# Antibody swaps against a MoaD/ThiS family protein

The target is a MoaD/ThiS family protein from Alphaproteobacteria: MVKILFLGWLKEKAGGAERQVDLPDMATPEELIAFVAQGDTALADQLAEPSIRIIINKSILVDKILPDGIEEVAFMPPLSGG

The starting antibody Fv, numbered sequentially along each chain: VH: DVQLQESGPSLVKPSQTLSLTCSVTGDSVTRNRWSWIRKFPGNRLEYMGYVDYDGDTFYNPSLKSRISITRDTSKNQYYLDLNSVTTEDTATYYCANPANFYWGQGTLVTVSA VL: DIVLTQSPATLSVTPGNSVSLSCRASQSVLLMMHWYQQKSHESPRLLIKYAKTRASGIPSRFRGRGRGTRFRLSINSVETEDFGMYFCQQSLSTGYTFGGGTKLEIK

Predicted structure:
Amino acid sequence: MVKILFLGWLKEKAGGAERQVDLPDMATPEELIAFVAQGDTALADQLAEPSIRIIINKSILVDKILPDGIEEVAFMPPLSGG
Amino acid sequence: DVQLQESGPSLVKPSQTLSLTCSVTGDSVTRNRWSWIRKFPGNRLEYMGYVDYDGDTFYNPSLKSRISITRDTSKNQYYLDLNSVTTEDTATYYCANPANFYWGQGTLVTVSA
Amino acid sequence: DIVLTQSPATLSVTPGNSVSLSCRASQSVLLMMHWYQQKSHESPRLLIKYAKTRASGIPSRFRGRGRGTRFRLSINSVETEDFGMYFCQQSLSTGYTFGGGTKLEIK
């Protein structure tokens, strides 16, 4: 089981702050987003915005390839700065 | 353990409204996305539409002027209304949550004079 | 709309032989492709989810592969209970769609 977290205002778009899922084998962030969105195209587009950070096992994803051993995935919207 | 059970008439006359009920147990109709899917006699499957956790709907464009999917959260049920039916609407109708791969047993509805 | 084209429409096979069924999508669906078996008078039975992951209780003779627009379902050493209809279904877009089906029948 993998924990999926929707931080900040994303929880309202995703219907909740947290899910527990069985993540299939996948290689790319695009595939992860498609899986998480579950056919909700509006949510998929939102999560694909460049300003949304993907955090896997508490590390920001910077590569085009997903790491092995995923236990937690968080989607974090941009922070408002001064 | 989620179970979906269709109910409604097995025979509907042309030009009338086909109305079906799906009773959901093991989950709430206020969660997830709840769908209707039908299988025609030639084994073709058609995704008809859904109602989601916010009460928003999606309808297959081929049906959008005739279809309505609604829910009753107090009964934990959701419904299909298909208006102005013809014999071409004869099919087995399934309630389903395909994102989680749940399917009802299916109910055959025949549209005949 | 994402159109799924299954081929062949009918596949005749002698039990014990192996077969491969095809599903092509009109645009990329990534890994969001699923395979169902449907026998007469039954609800669809999930075989493969997300292109290659077998559903619980599905025998290892069923194997899925593909990504993007081209997907295949293989059945090694077909058994008599395998005859019936097979459908692919995409879940990338809001309006899920199904292929037209492949009928697997005894030769």
């Amino acid at each position: 089981m993998v924990k999926i977290l929707f931080l900040g205002w994303l929880k309202e778009k995703a219907g909740g702050a947290e899910r527990q899922v069985d993540l299939p084998d996948m290689a790319t962030p695009e595939e992860l987003i498609a899986f998480v969105a579950q056919g909700d195209t509006a949510l998929a587009d939102q999560l694909a915005e460049p300003s949304i950070r993907i955090i896997i096992n508490k590390s920001i994803l910077v590569d085009k390839i997903l790491p092995d051993g995923i236990e937690e995935v968080a989607f974090m919207p941009p922070l408002s700065g001064g | 353990d989620v179970q979906l059970q269709e109910s409604g008439p097995s025979l509907v006359k042309p030009s009338q409204t086909l109305s079906l009920t799906c009773s959901v147990t093991g989950d709430s109709v206020t969660r997830n996305r709840w769908s209707w899917i039908r299988k025609f006699p030639g084994n073709r499957l058609e995704y008809m539409g859904y109602v989601d956790y916010d009460g928003d709907t999606f309808y297959n464009p081929s049906l959008k002027s005739r279809i309505s999917i609604t829910r009753d959260t107090s009964k934990n049920q959701y419904y299909l209304d298909l208006n102005s039916v013809t014999t071409e609407d004869t099919a087995t109708y399934y309630c389903a949550n395909p994102a989680n791969f749940y399917w009802g047993q299916g109910t055959l509805v025949t549209v005949s004079a | 709309d994402i159109v799924l084209t299954q081929s062949p429409a009918t596949l005749s096979v002698t039990p014990g032989n192996s077969v491969s069924l095809s599903c092509r999508a009109s645009q990329s669906v990534l890994l969001m492709m699923h395979w169902y078996q449907q026998k007469s008078h039954e609800s669809p039975r999930l075989l493969i989810k997300y292109a290659k992951t077998r559903a619980s209780g599905i025998p290892s003779r069923f194997r899925g592969r593909g990504r993007g627009t081209r997907f295949r379902l293989s059945i090694n050493s077909v058994e008599t209970e395998d005859f019936g209809m097979y459908f692919c279904q995409q879940s990338l877009s809001t309006g899920y769609t199904f292929g037209g089906g492949t009928k697997l029948e005894i030769k």

All structures and binding outcomes here come from a predictive model, not from measurement.

## 1. VH R33G/Y53L and VL Y50S/L92K

This mutant was predicted to be severely damaging. In the starting design, VH R33 formed a salt bridge with target D40 and a hydrogen bond to the Q38 backbone. VH Y53 hydrogen-bonded to the target's K13 backbone, while VL Y50 rested against target P24 and F35. With all of these replaced, the antibody could not be placed reliably, and no single swap could be blamed.

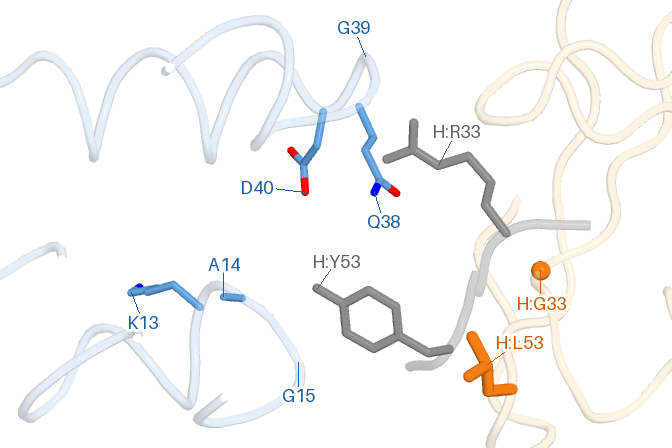
VH Y53L/R33G laid onto the earlier pose near target K13, G15, Q38 and D40, with old side chains gray, new ones orange and target residues blue. In every panel, a dashed line is a polar contact in that particular model; the text goes by what most predictions agree on, which may be fewer bonds.

## 2. VL L30P/L31P

The double proline was computed to be highly unfavorable and left the binding mode uncertain. In CDR-L1, VL L30 had lain against target E30 and E31, and VL L31 against target M26 and E31. Proline has less reach than leucine and restricts the backbone, so the pair may have distorted the loop as well as shrinking its contact surface.

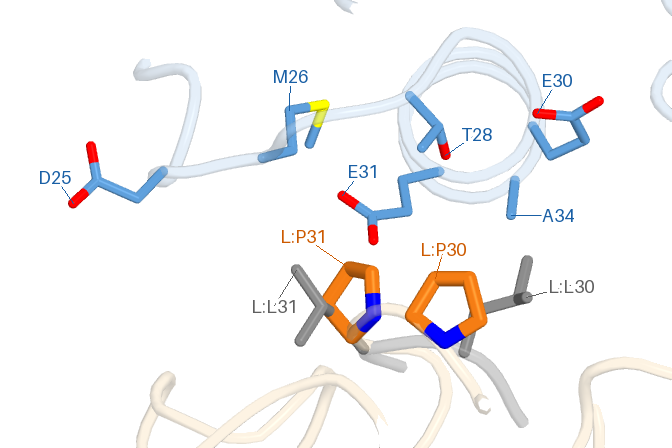
VL L30P/L31P beside target M26, E30 and E31.

## 3. VH Y53F and VL S93T

This pair was predicted to be advantageous and became the current lead. Without its hydroxyl, VH F53 gave up the hydrogen bond to target K13 and settled against A14 and G15, whose small size lets a flat ring approach the backbone. VL T93 only grazed target G39 and T41, as serine had. The hydrogen bond thus seemed dispensable, though either swap could have supplied the gain.

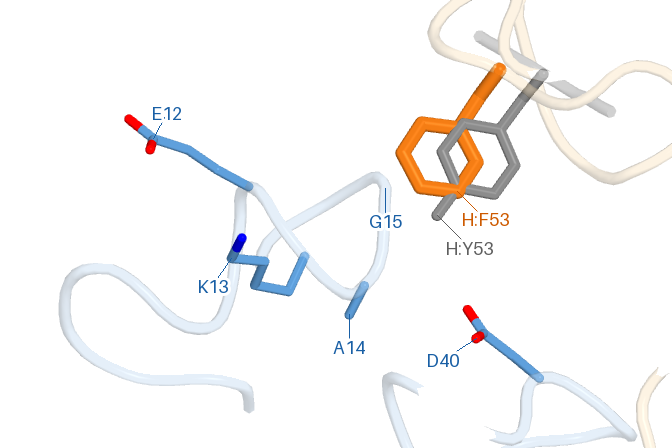
VH Y53F near target K13, A14 and G15.

## 4. VH F53H/A99Q

These swaps were predicted to be tolerated, with no clear gain, so the lead stood. VH H53 made no lasting contact, and VH Q99 touched target Q38 more lightly than alanine had. VL T94 lost some bonding to target T41, and VL Y96 lost its packing against G39, but VL Y50 gained a hydrogen bond to target Q38. These changes may have offset one another.

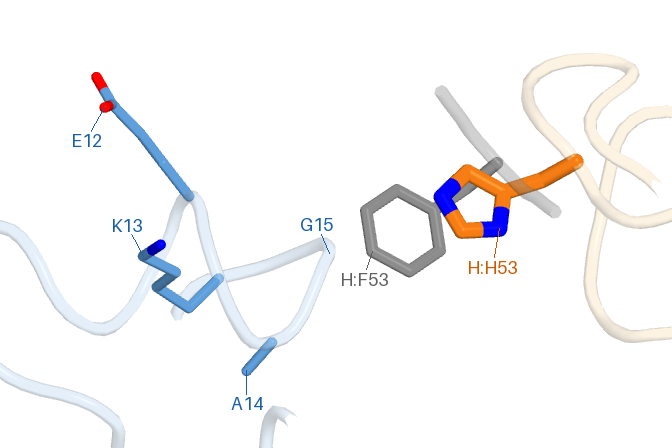
VH F53H beside target E12 through G15.

## 5. VH R33S and VL L31W/S91H/L92P

The mutant underperformed badly in silico, yielding no dependable complex. Serine could not replace the salt bridge from VH R33 to target D40. Tryptophan added bulk where VL L31 had met target M26 and E31, and the CDR-L3 swaps may have disturbed the backbone hydrogen bond between VL S91 and target G39.

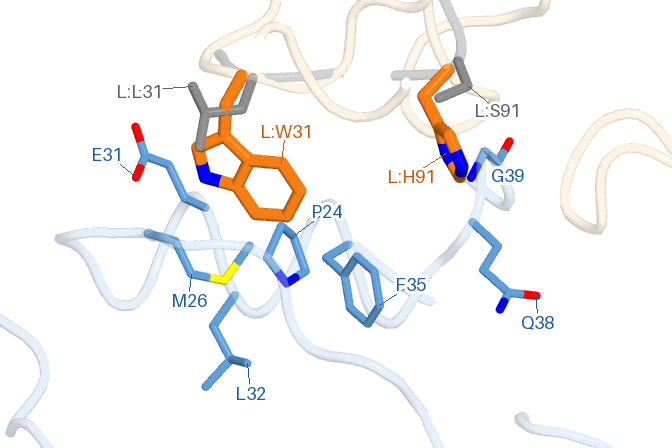
VL L31W/S91H laid onto the earlier pose near target M26, E31, F35 and G39.

## 6. VH A99Q and VL L31I/K52S

This combination was expected to enhance affinity and took over as the current lead. VL I31 kept leucine's contacts with target M26 and E31, while VL S52, like lysine, only brushed target D25. As in mutant 4, VH Q99 sat lightly against target Q38 and VL Y50 gained a hydrogen bond to that residue, hinting at an indirect effect of the glutamine. VL T94 lost a bond to the target's T41 backbone. The contacts did not single out a cause for the gain.

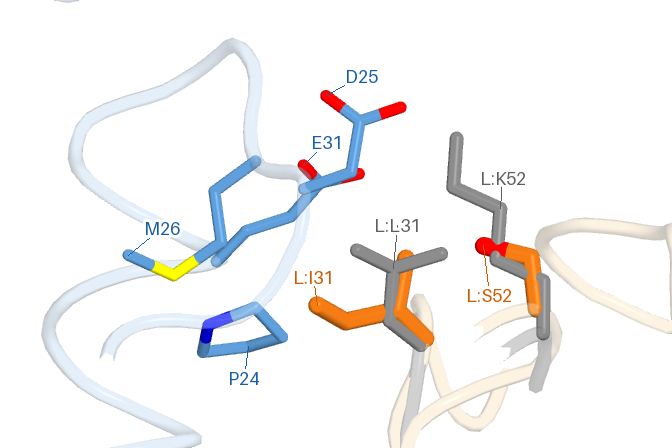
VL L31I/K52S near target P24, D25, M26 and E31.

## 7. VH R33P and VL I31V/S91G/L92T

These swaps were computed to be strongly unfavorable, and no convincing pose emerged. Proline removed VH R33's salt bridge to target D40 and its hydrogen bond to the G39 backbone. Valine shortened the VL side chain facing target M26 and E31. Losing the arginine was a plausible cause, although the VL swaps could have contributed.

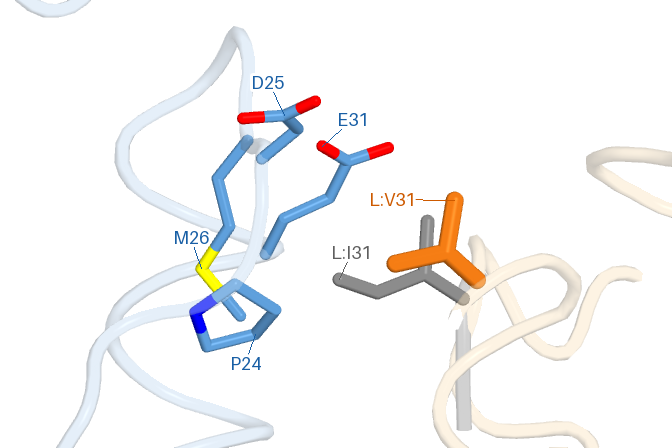
VL I31V beside target M26 and E31.

## 8. VH V29I/N32G

The mutant performed about as well as the current lead in silico and was not kept. Neither CDR-H1 position engaged the target consistently, before or after, which probably explains the tolerance. VL Y96 lost its packing against target G39 at no evident cost.

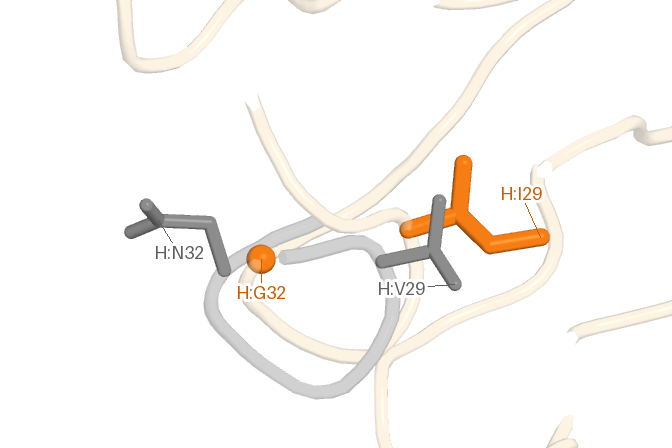
VH V29I/N32G, with no target residue close enough to draw.

## 9. VL I31P/L92Y/Y96F

This set was expected to reduce affinity sharply. VL P31 still touched target E31 but no longer reached M26. VL F96 stayed against target G39, yet lacked the hydroxyl that had bonded to the Q38 backbone. VL Y92 made firmer contact with target A34 than leucine had, apparently too little to compensate.

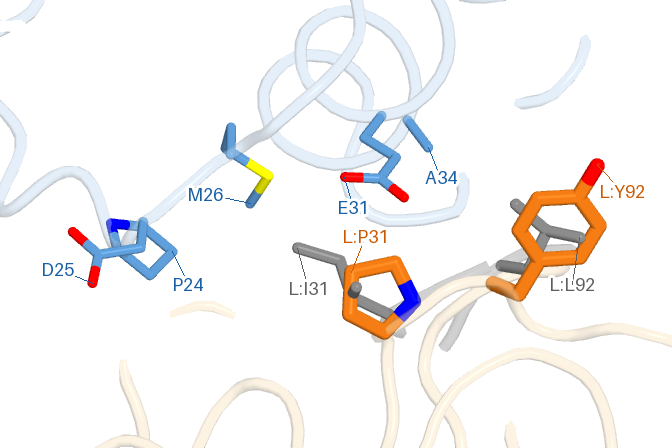
VL I31P/L92Y near target M26, E31 and A34.

## 10. VL L30Y/Y50T/S91E/T94D

The mutant was predicted to be very damaging, and the antibody shifted on the target. VL Y30 now met target L7 and M76, VL T50 met K58, and VL D94 formed a salt bridge with R53. The hydrogen bonds from VL positions 91 and 94 to target G39 disappeared. Acidic side chains may have been poor neighbors for a loop carrying target D40, and the new salt bridge did not make up for the lost site.

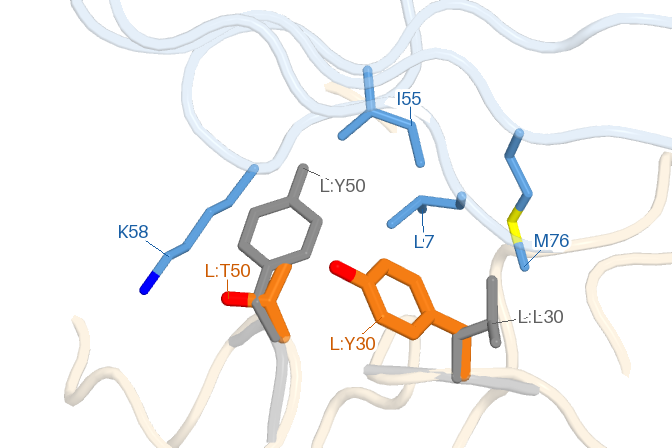
VL L30Y/Y50T, with the old binder laid onto the new pose near target L7, I55, K58 and M76.

## 11. VL L30N/I31N/L92T/Y96L

This mutant fell far below the current lead in silico, with no well-defined docking. Asparagines replaced the nonpolar CDR-L1 pair that had covered target M26, E30 and E31, and VL L96 could not hydrogen-bond to the target's Q38 backbone. Glutamates have nonpolar stems, which may explain why leucine and isoleucine suited this acidic patch.

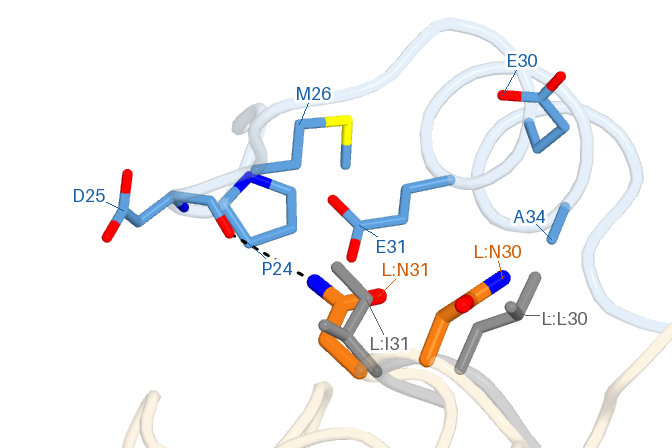
VL L30N/I31N beside target M26, E30 and E31.

## 12. VH R33N and VL Y50I/T94S

A large loss of affinity was predicted, and the model settled on no trustworthy arrangement. VH N33 lacked the charge and length to replace arginine at target D40. VL I50 had neither the ring that lay against target P24 and F35 nor the hydroxyl that bonded to Q38. VL T94S, facing target G39 and T41, was chemically milder, but its share was unknown.

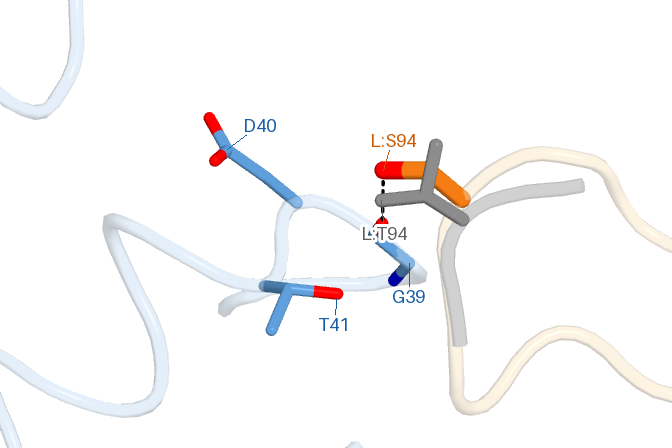
VL T94S beside target G39, D40 and T41.

## 13. VH Q99H and VL T93R

The pair was computed to be unfavorable. VH H99 pressed more closely against target Q38 than glutamine had, while VL R93 remained at the fringe of target G39 and T41. These contacts did not explain the decline.

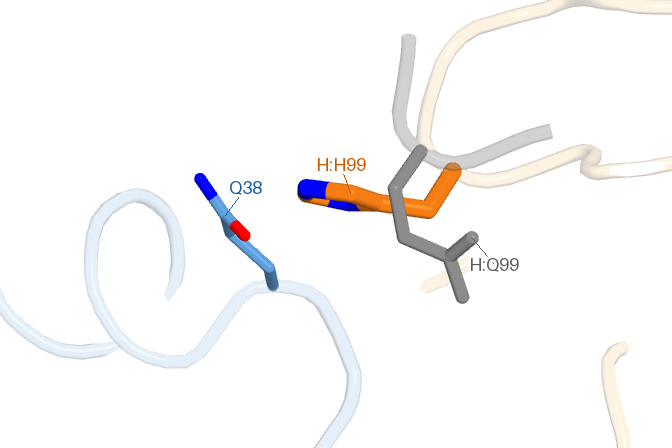
VH Q99H next to target Q38.

## 14. VL L30N/T93V

These swaps were predicted to be markedly damaging. VL N30 kept contact with target E31 but lost E30, and VL V93 remained peripheral. VL M32 picked up a contact with target Q38. The loss of leucine's nonpolar surface was the more visible explanation, though the valine could not be ruled out.

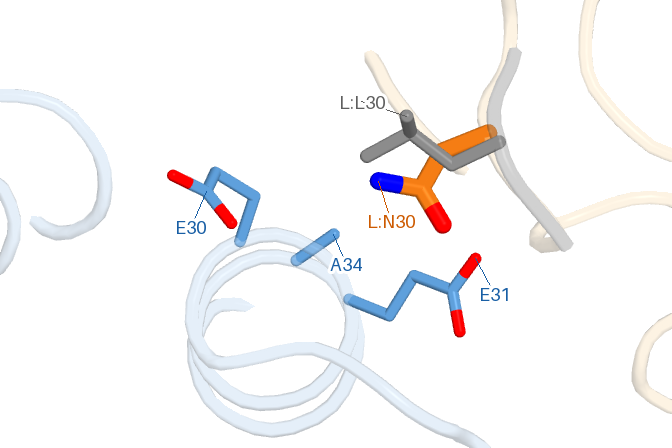
VL L30N near target E30, E31 and A34.

## 15. VH V29I/D54S/P98L and VL S91G

This mutant outperformed the current lead in silico and replaced it. None of the VH positions made steady target contact, before or after. VL G91 preserved the backbone hydrogen bond to target G39, which needs no side chain. That also made glycine an unlikely sole culprit in mutant 7. The contacts left the gain unexplained, though altered loop shape was a possibility.

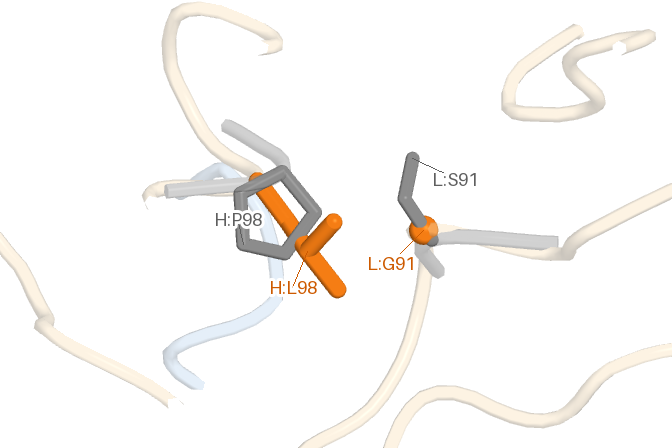
VL S91G and VH P98L, with no target residue near enough to be shown.

## 16. VL L30W/T94S

The swaps were expected to reduce affinity greatly and were dropped. VL S94 retained the hydrogen bonds to target G39 and T41. VL W30 left target E30, spread across M26, E31, A34 and F35, and hydrogen-bonded to E31. Meanwhile VL I31 lost target M26, VL M32 lost A34 and VL Y50 lost P24. The large ring probably displaced its neighbors, although the serine's effect was not isolated.

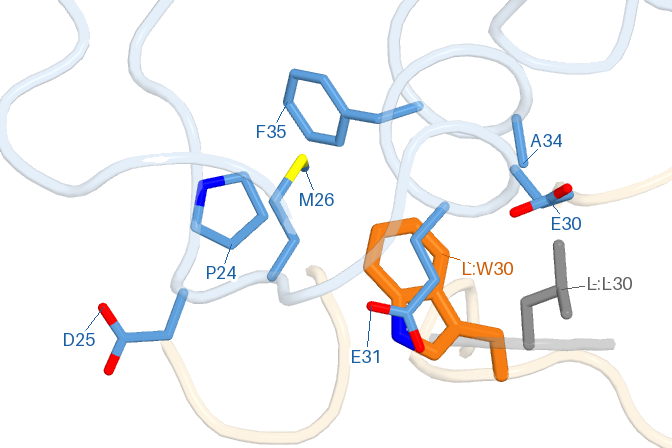
VL L30W among target M26, E30, E31, A34 and F35.

## What the predictions favor

Mutant 15 was the best design overall, computed to be far more favorable than the start, with a confidently modelled interface. It carried VH V29I/Y53F/D54S/P98L/A99Q and VL L31I/K52S/S91G/S93T.

Its sequence: VH: DVQLQESGPSLVKPSQTLSLTCSVTGDSITRNRWSWIRKFPGNRLEYMGYVDFSGDTFYNPSLKSRISITRDTSKNQYYLDLNSVTTEDTATYYCANLQNFYWGQGTLVTVSA VL: DIVLTQSPATLSVTPGNSVSLSCRASQSVLIMMHWYQQKSHESPRLLIKYASTRASGIPSRFRGRGRGTRFRLSINSVETEDFGMYFCQQGLTTGYTFGGGTKLEIK

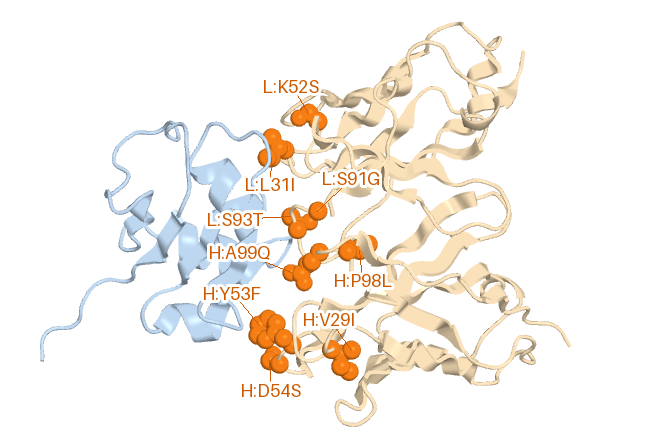
The final complex, with the target pale blue, the binder pale orange and side chains that differ from the start as orange spheres.

At the target's Q38 to T41 loop, the predictions favor a positive charge and well-placed hydrogen bonds. VH R33 paired with D40, and every mutant replacing it lost a reliable pose, though always alongside other swaps. VL G91 and T94 bonded to the loop's backbone, as did the hydroxyl of VL Y96.

Across target P24, M26 and E30 to F35, they favor medium-sized nonpolar side chains at VL L30, I31 and M32, with VL R67 supplying a salt bridge to E31. Tyrosine suited VL position 50, its ring against target P24 and F35 and its hydroxyl bonded to Q38. Phenylalanine fitted VH position 53 near target G15, though that contact seemed less essential.

Judging from combined swaps, the predictions argue against proline, asparagine or large rings at VL positions 30 and 31, acidic residues at VL 91 and 94, and removing the hydroxyls of VL Y50 and Y96. They also discourage enlarging one residue's footprint at its neighbors' expense.